The target was a response regulator transcription factor from a Chthoniobacterales bacterium.

Target sequence: MRVLIADDERAFATTFADLLRSCGHEVVDVVFSGLDAIRSYHRHRPDVVLMDFNMARLNGLTACRNILSSDPAGRIIFLTGVSNAADLDPLLSGAIASLRKPIKVQELEDVLRNLQGGPAAPAQADGK

Starting antibody Fv, numbered sequentially along each chain: VH: QVQLKESGPGLVAPSQSLSITCTVSGFSLTSFNINWVRQPPEKGLEWLGMITNLGDTLYNSALKSRLSITKDNSKSQVFLKMNSLQTDDTARYYCAMNYGNPGLYYWGQGTLVTVSA VL: NIMMTQSPSSLAVSAGEKVTMSCKSSQSLSWEGGTINSLAWYQQKPGQSPKLLIYWASTRASGVPDRFTGSGSGTDFTLTINSVQTEDLAVYYCHQAYSGITFGGGTKLEIK

Co-folded model of the target and the binder:
């Protein structure tokens, strides 16, 4: 899996990148601002972006919305250290999930597996 | 299979509190968010609020002072509490969820709550 | 607060006809970058729960027939049913999710 990490906690971001690599994932870039996340997304076209919500200069929600405006198929997972994550809900942000730091690589893999293998359209749409 | 089912009191007197339970199956409340929406008879939909997988809440600002959303992850239950009921709180109350999508894909059947003296 | 206005409040058409209905917001729902609008359409048949039809103004939800088409941007949005079927009898709601969540008042579609 090709992963972009956008998180201004540099020690966490670089340590988590190393953990992801040891689990067989490719970390295409590690960036420390929302603006750099947008630029790196366009350059690398990752399979998933791990986005910290509270970044200086450009927050994660704004960066998420900018990426999705250029690539609606983009897959963004928020990593958050804040207590109120409701504004990151897919209805508002378009991100596919939010996870609270600290996280384990297994948690991330479980979320991606569940969403990749998740249920089809609502049963009403299939004429049940 | 994802399912949501609301259960509530049916009839409640004015000035009392409403408690409704949304029981979910087919997914974990530790992974997905739950929304509450109500619909008065012959009227439109009104969003009430949500609780996230992490336990954070967001409420409709017009109703925030009267609302509380909580959950029990181990029982797969989400609870809506509304205080100080009036007759115009008579509505069908739904729980709904997006399953990672930018729209509410899965809805319960809703439960009718009538507020009457 | 973003207000959502739907029109008409009701309409009646014959099966096979094309239907359009309007949803307008009090402020732009367009994300910076301009291609995504935080608008969704729902169908509610009599006695049923709402069903998601369209999200991000123009993307059909999985399993929704292609006769349902969403269009528009900014503050003006349209749901089109290209050839109405008898099972399309319903009230149709839009909602915004740009800032908070607000539903429109609905458009009731009847089949003559």
């Amino acid at each position: 899996m090709r992963v972009l990490i956008a998180d201004d906690e540099r020690a966490f971001a670089t340590t988590f990148a190393d953990l992801l690599r040891s689990c067989g994932h490719e970390v295409v870039d590690v960036v420390f601002s929302g603006l750099d996340a947008i630029r790196s997304y366009h350059r690398h076209r990752p399979d998933v972006v791990l986005m910290d919500f509270n970044m200086a200069r450009l927050n994660g929600l704004t960066a998420c919305r900018n990426i999705l405006s250029s690539d609606p198929a983009g897959r963004i997972i928020f990593l958050t250290g804040v207590s109120n994550a409701a504004d990151l809900d897919p209805l508002l942000s378009g991100a596919i999930a939010s996870l609270r730091k600290p996280i384990k690589v297994q948690e991330l893999e479980d979320v991606l597996r569940n969403l990749q293998g998740g249920p089809a359209a609502p049963a009403q749409a299939d004429g049940k | 299979q994802v399912q949501l089912k609301e259960s509530g009191p049916g009839l409640v007197a004015p000035s009392q509190s409403l408690s409704i339970t949304c029981t979910v199956s087919g997914f974990s409340l530790t992974s997905f968010n739950i929304n509450w929406v109500r619909q008065p008879p012959e009227k439109g939909l009104e969003w009430l609020g949500m609780i996230t997988n992490l336990g954070d809440t967001l409420y409709n600002s017009a109703l925030k002072s009267r609302l509380s959303i909580t959950k029990d992850n181990s029982k797969s239950q989400v609870f809506l509490k509304m205080n100080s009921l009036q007759t115009d709180d008579t509505a069908r109350y739904y729980c709904a969820m997006n399953y990672g999508n930018p729209g509410l894909y899965y809805w319960g059947q809703g439960t009718l709550v009538t507020v009457s003296a | 607060n973003i207000m959502m206005t739907q029109s008409p409040s009701s309409l009646a058409v014959s099966a096979g006809e094309k239907v359009t209905m309007s949803c307008k917001s009090s402020q732009s729902l367009s994300w910076e970058g301009g291609t995504i609008n935080s608008l969704a359409w729902y169908q509610q048949k009599p006695g049923q729960s709402p069903k998601l039809l369209i999200y991000w103004a123009s993307t059909r939800a999985s399993g929704v027939p292609d006769r349902f088409t969403g269009s528009g941007s900014g503050t003006d949005f349209t749901l089109t049913i290209n050839s109405v079927q008898t099972e399309d009898l319903a009230v149709y709601y839009c909602h915004q999710a740009y800032s908070g969540i607000t539903f429109g008042g609905g458009t009731k579609l009847e089949i003559k």

All structures and binding outcomes here were computed, and none was measured.

The first step was VH F32Y, and predicted recognition of the target was better. In CDR-H1, F32 had rested against target L115. Tyrosine kept that contact and also reached target P119, a plausible benefit of extending the ring with a hydroxyl. This variant became the current lead.

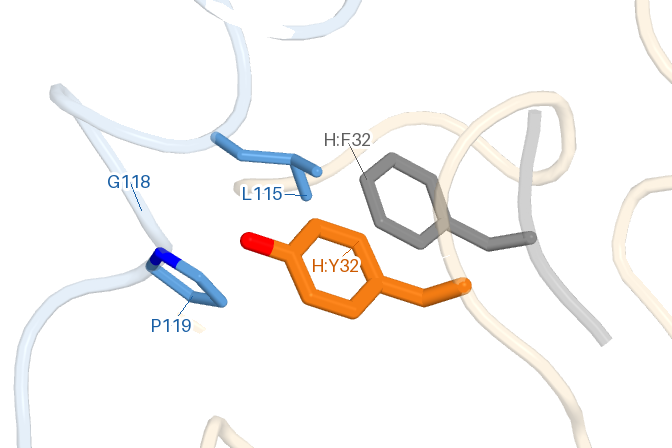
VH F32Y beside target L115, G118 and P119, with the old side chain gray, the new one orange and the target's residues blue. These views use one predicted model apiece and draw its polar contacts as dashes; the description keeps to bonds found in a majority of the models.

With VH L54F+N98P, predicted affinity fell sharply. L54 in CDR-H2 had lain against target S98, L99 and R100, while N98 in CDR-H3 had grazed target P90 and L91. The variant could not be placed reliably on the target, so contacts offered no explanation. Neither substitution was kept.

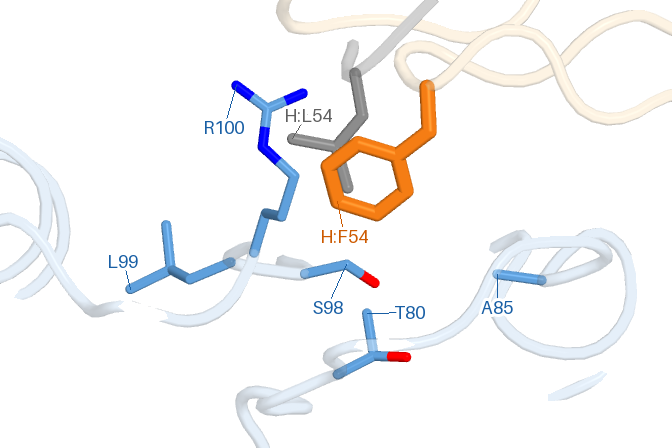
VH L54F with target T80, A85, S98, L99 and R100.

As for VH S31W, the binder was expected to bind about as well as before. The small CDR-H1 serine had only brushed target N114 and L115, whereas tryptophan lay against target D110, V111 and N114. Covering more of this helix was evidently not enough, and the current lead stood.

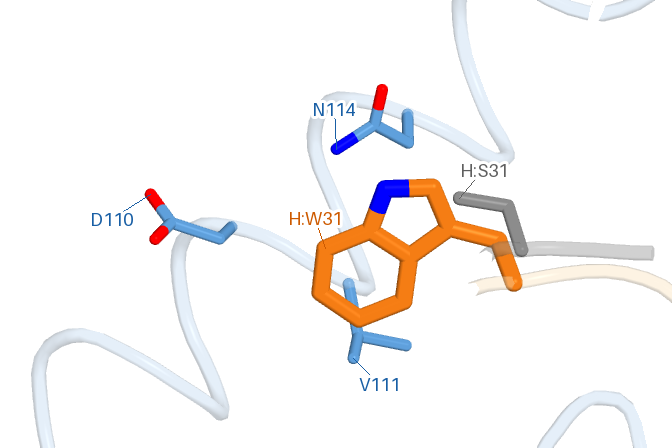
VH S31W with target D110, V111 and N114.

VH L54F+L104F made the binder inferior to the current lead in predicted binding. F54 kept leucine's contacts and added target T80 and A85, and position 104 in CDR-H3 met target L91 with either side chain. Elsewhere contacts came and went, with VH Y32 losing target P119. The cost could not be assigned to either substitution, and the pair was dropped.

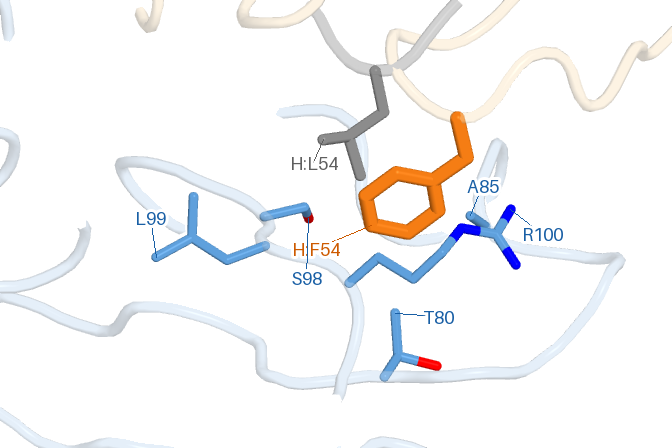
VH L54F with target T80, A85, S98, L99 and R100.

Next, VH Y99F underperformed the current lead in the calculations. The CDR-H3 ring still sat against target G118 and P119, but without a hydroxyl it lost its hydrogen bond to the P119 backbone. VH Y32 and Y106 also lost contacts along this stretch, suggesting that tyrosine helped secure it in this pose. Y99 stayed.

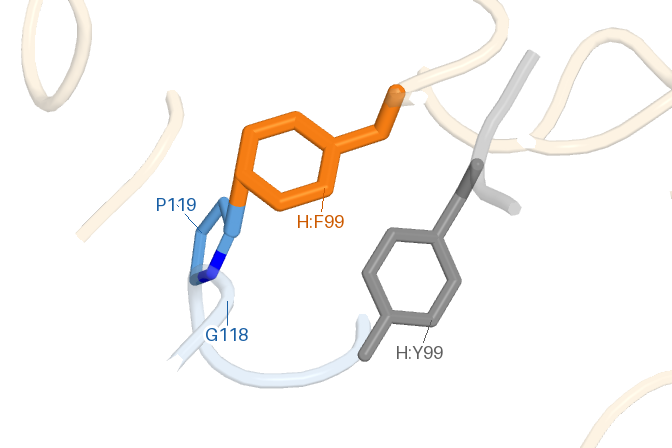
VH Y99F with target G118 and P119.

With VH S31W+L54F+D56S+N98P, predicted binding went up. The pose shifted, and W31 both covered the target helix and hydrogen-bonded to target E107. F54 reached target T80 and A85, while P98 settled against target P90 and L91, a nonpolar match. In CDR-H2, D56 gave up its salt bridge to target R100, and serine bonded to the target S83 backbone instead. VH G26 and Y32 gained hydrogen bonds to target N114.

Three of these substitutions had already appeared without benefit, so the gain probably depended on the combination; D56S was never tested alone. All four entered the current lead.

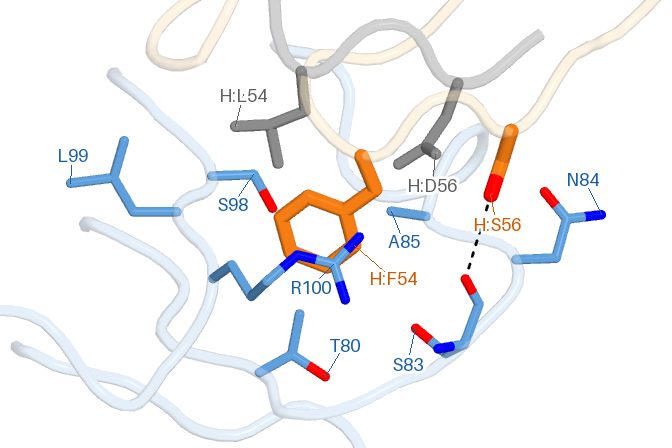
VH L54F and D56S with target T80, S83, N84, A85, S98, L99 and R100.

In the VH F54L variant, predicted recognition was much poorer. Leucine kept the backbone hydrogen bond to target R100 and touched target S98, but lost target T80, A85 and L99. CDR-H1 also lost its bonds to target E107 and N114. This single reversion suggested that the ring supported the new pose as a whole, and F54 was retained.

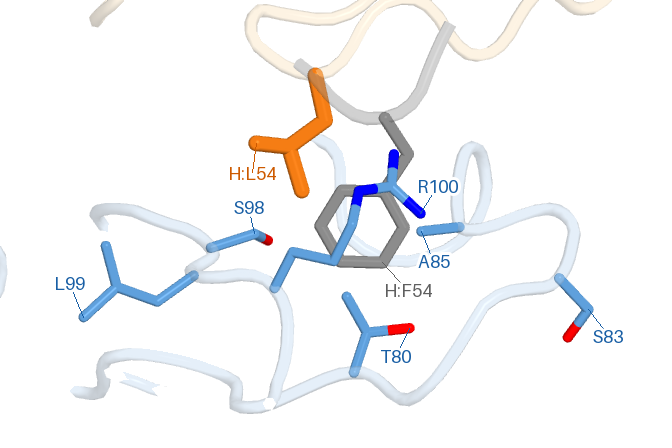
VH F54L with target T80, S83, A85, S98, L99 and R100.

With VH F54E plus VL T35H, modelled affinity fell. Glutamate touched target S83 and R100 but formed no salt bridge and gave up the ring's other contacts. In CDR-L1, histidine only skimmed target S69, whose backbone had hydrogen-bonded to threonine. Either loss could have mattered, and both substitutions were discarded.

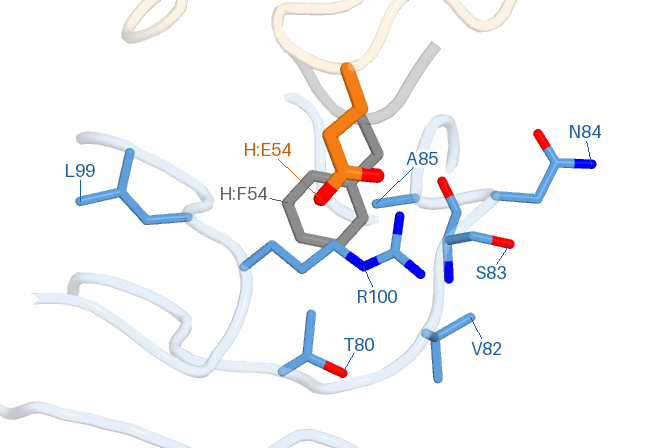
VH F54E with target T80, V82, S83, N84, A85, L99 and R100.

As for VH G103K, the binder ended up binding far worse in the prediction. This CDR-H3 glycine had lain at the edge of target L91. Lysine found no stable partner, and VH P98 lost its contact with that leucine. A long, charged side chain may have disturbed the loop beside this nonpolar spot, so glycine remained.

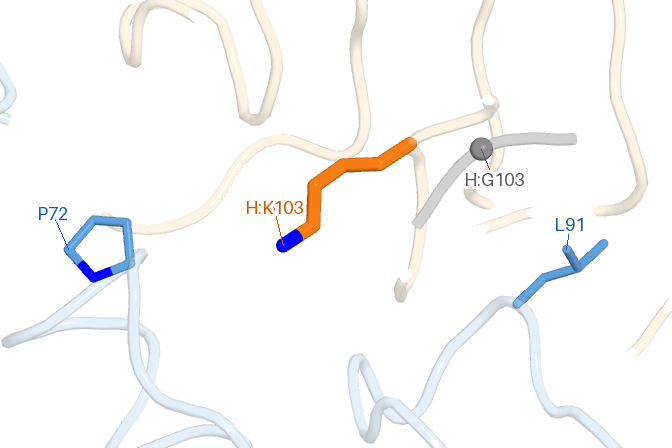
VH G103K with target P72 and L91.

VH Y99F, tried on the current lead, was predicted to make the binder superior. Tyrosine had been hydrogen-bonding to the side chain and backbone of target N114. Phenylalanine lost those bonds and the contact with target P119, but stayed against target N114, L115 and G118. Meanwhile VH Y32 gained target V111, and VL W56 gained target G94.

The contacts did not fully explain why removing the hydroxyl had hurt earlier and helped here, but its value apparently depended on the surrounding pose. F99 was carried forward.

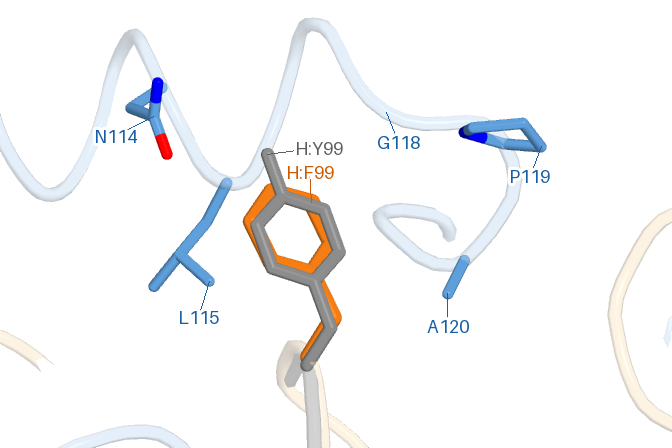
VH Y99F with target N114, L115, G118, P119 and A120.

VH W31K plus VL S62L fell far short of the current lead in computed binding. Lysine touched only target L99, abandoning target E107, D110, V111 and N114, and neighboring CDR-H1 bonds to N114 vanished. In CDR-L2, leucine added target G118 to serine's contact with target P119. Losing the broad indole seemed the likelier cause, although the pairing left this unproven. Neither was adopted.

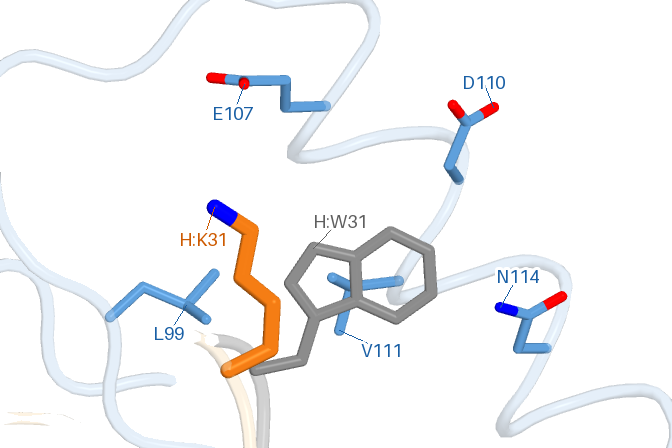
VH W31K with target L99, E107, D110, V111 and N114.

With VH F54Y+L104F, expected binding went up. Y54 preserved most of the ring's packing and added hydrogen bonds to the backbones of target T80 and L99, as a hydroxyl can by both donating and accepting. F104 contacted target L91, just as leucine had. The new bonds offered a plausible explanation, but neither substitution was isolated. Both joined the current lead.

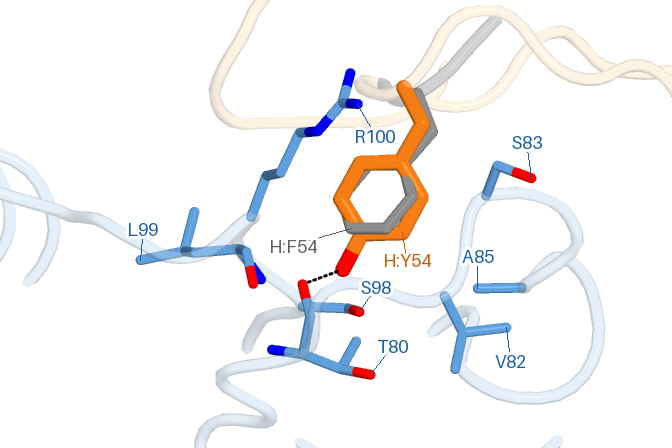
VH F54Y with target T80, V82, S83, A85, S98, L99 and R100.

In the VH Y54L variant, modelled recognition was far poorer. Leucine held only target R100, losing both of tyrosine's hydrogen bonds and its packing against target T80, V82, A85 and L99. Once again, leucine appeared too small for this site in the shifted pose, and Y54 stayed.

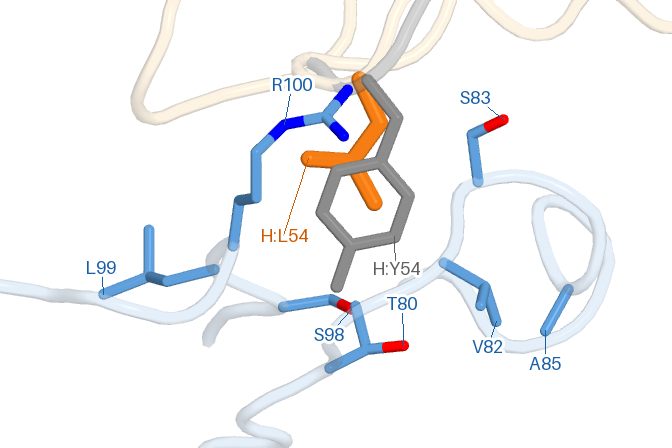
VH Y54L with target T80, V82, S83, A85, S98, L99 and R100.

With VH F27P+Y32W+G103I+Y106M, predicted affinity dropped steeply. In CDR-H1, Y32 had bonded to target N114 and rested on L115, with F27 just reaching N114. In CDR-H3, G103 and Y106 had lightly touched target L91 and G118, respectively. No dependable pose emerged, so the damage could not be traced to any one substitution, and the set was rejected.

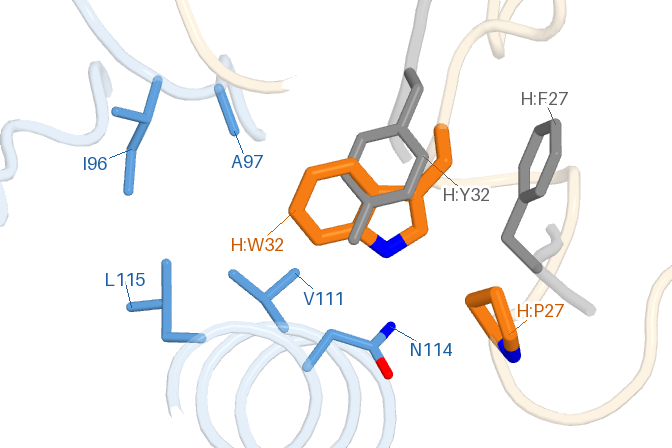
VH Y32W and F27P with target I96, A97, V111, N114 and L115.

The best design overall therefore carried VH S31W+F32Y+L54Y+D56S+N98P+Y99F+L104F, with VL unchanged. It was predicted to bind far better than the starting antibody, through a confidently modelled interface.

Final sequence: VH: QVQLKESGPGLVAPSQSLSITCTVSGFSLTWYNINWVRQPPEKGLEWLGMITNYGSTLYNSALKSRLSITKDNSKSQVFLKMNSLQTDDTARYYCAMPFGNPGFYYWGQGTLVTVSA VL: NIMMTQSPSSLAVSAGEKVTMSCKSSQSLSWEGGTINSLAWYQQKPGQSPKLLIYWASTRASGVPDRFTGSGSGTDFTLTINSVQTEDLAVYYCHQAYSGITFGGGTKLEIK

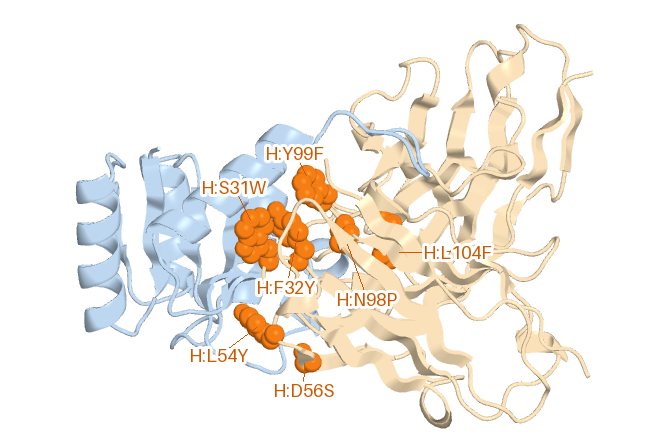
The whole final complex, with the target pale blue, the binder pale orange and the side chains that differ from the start as orange spheres.

Taken together, the predictions favored an aromatic ring at VH 54 against target T80, V82, A85, L99 and R100, with tyrosine also bonding to the backbone. Along the target helix from E107 to G118, they favored VH W31 and Y32, which combined broad surfaces with hydrogen bonds, and a plain phenyl ring at VH 99. Target P90 and L91 were met by nonpolar CDR-H3 residues, including P98 and F104. VL W31, I36 and W56 covered target L68, with VL T35 bonding to the target S69 backbone.

In this pose, the predictions disfavored leucine at VH 54 and lysine at VH 103. Glutamate at VH 54, lysine at VH 31 and the CDR-H1 and CDR-H3 set that included Y32W were also unfavorable, though seen only alongside other substitutions. The preferences at VH 31, 54, 98 and 99 held in combination, so the predictions favored keeping those residues together.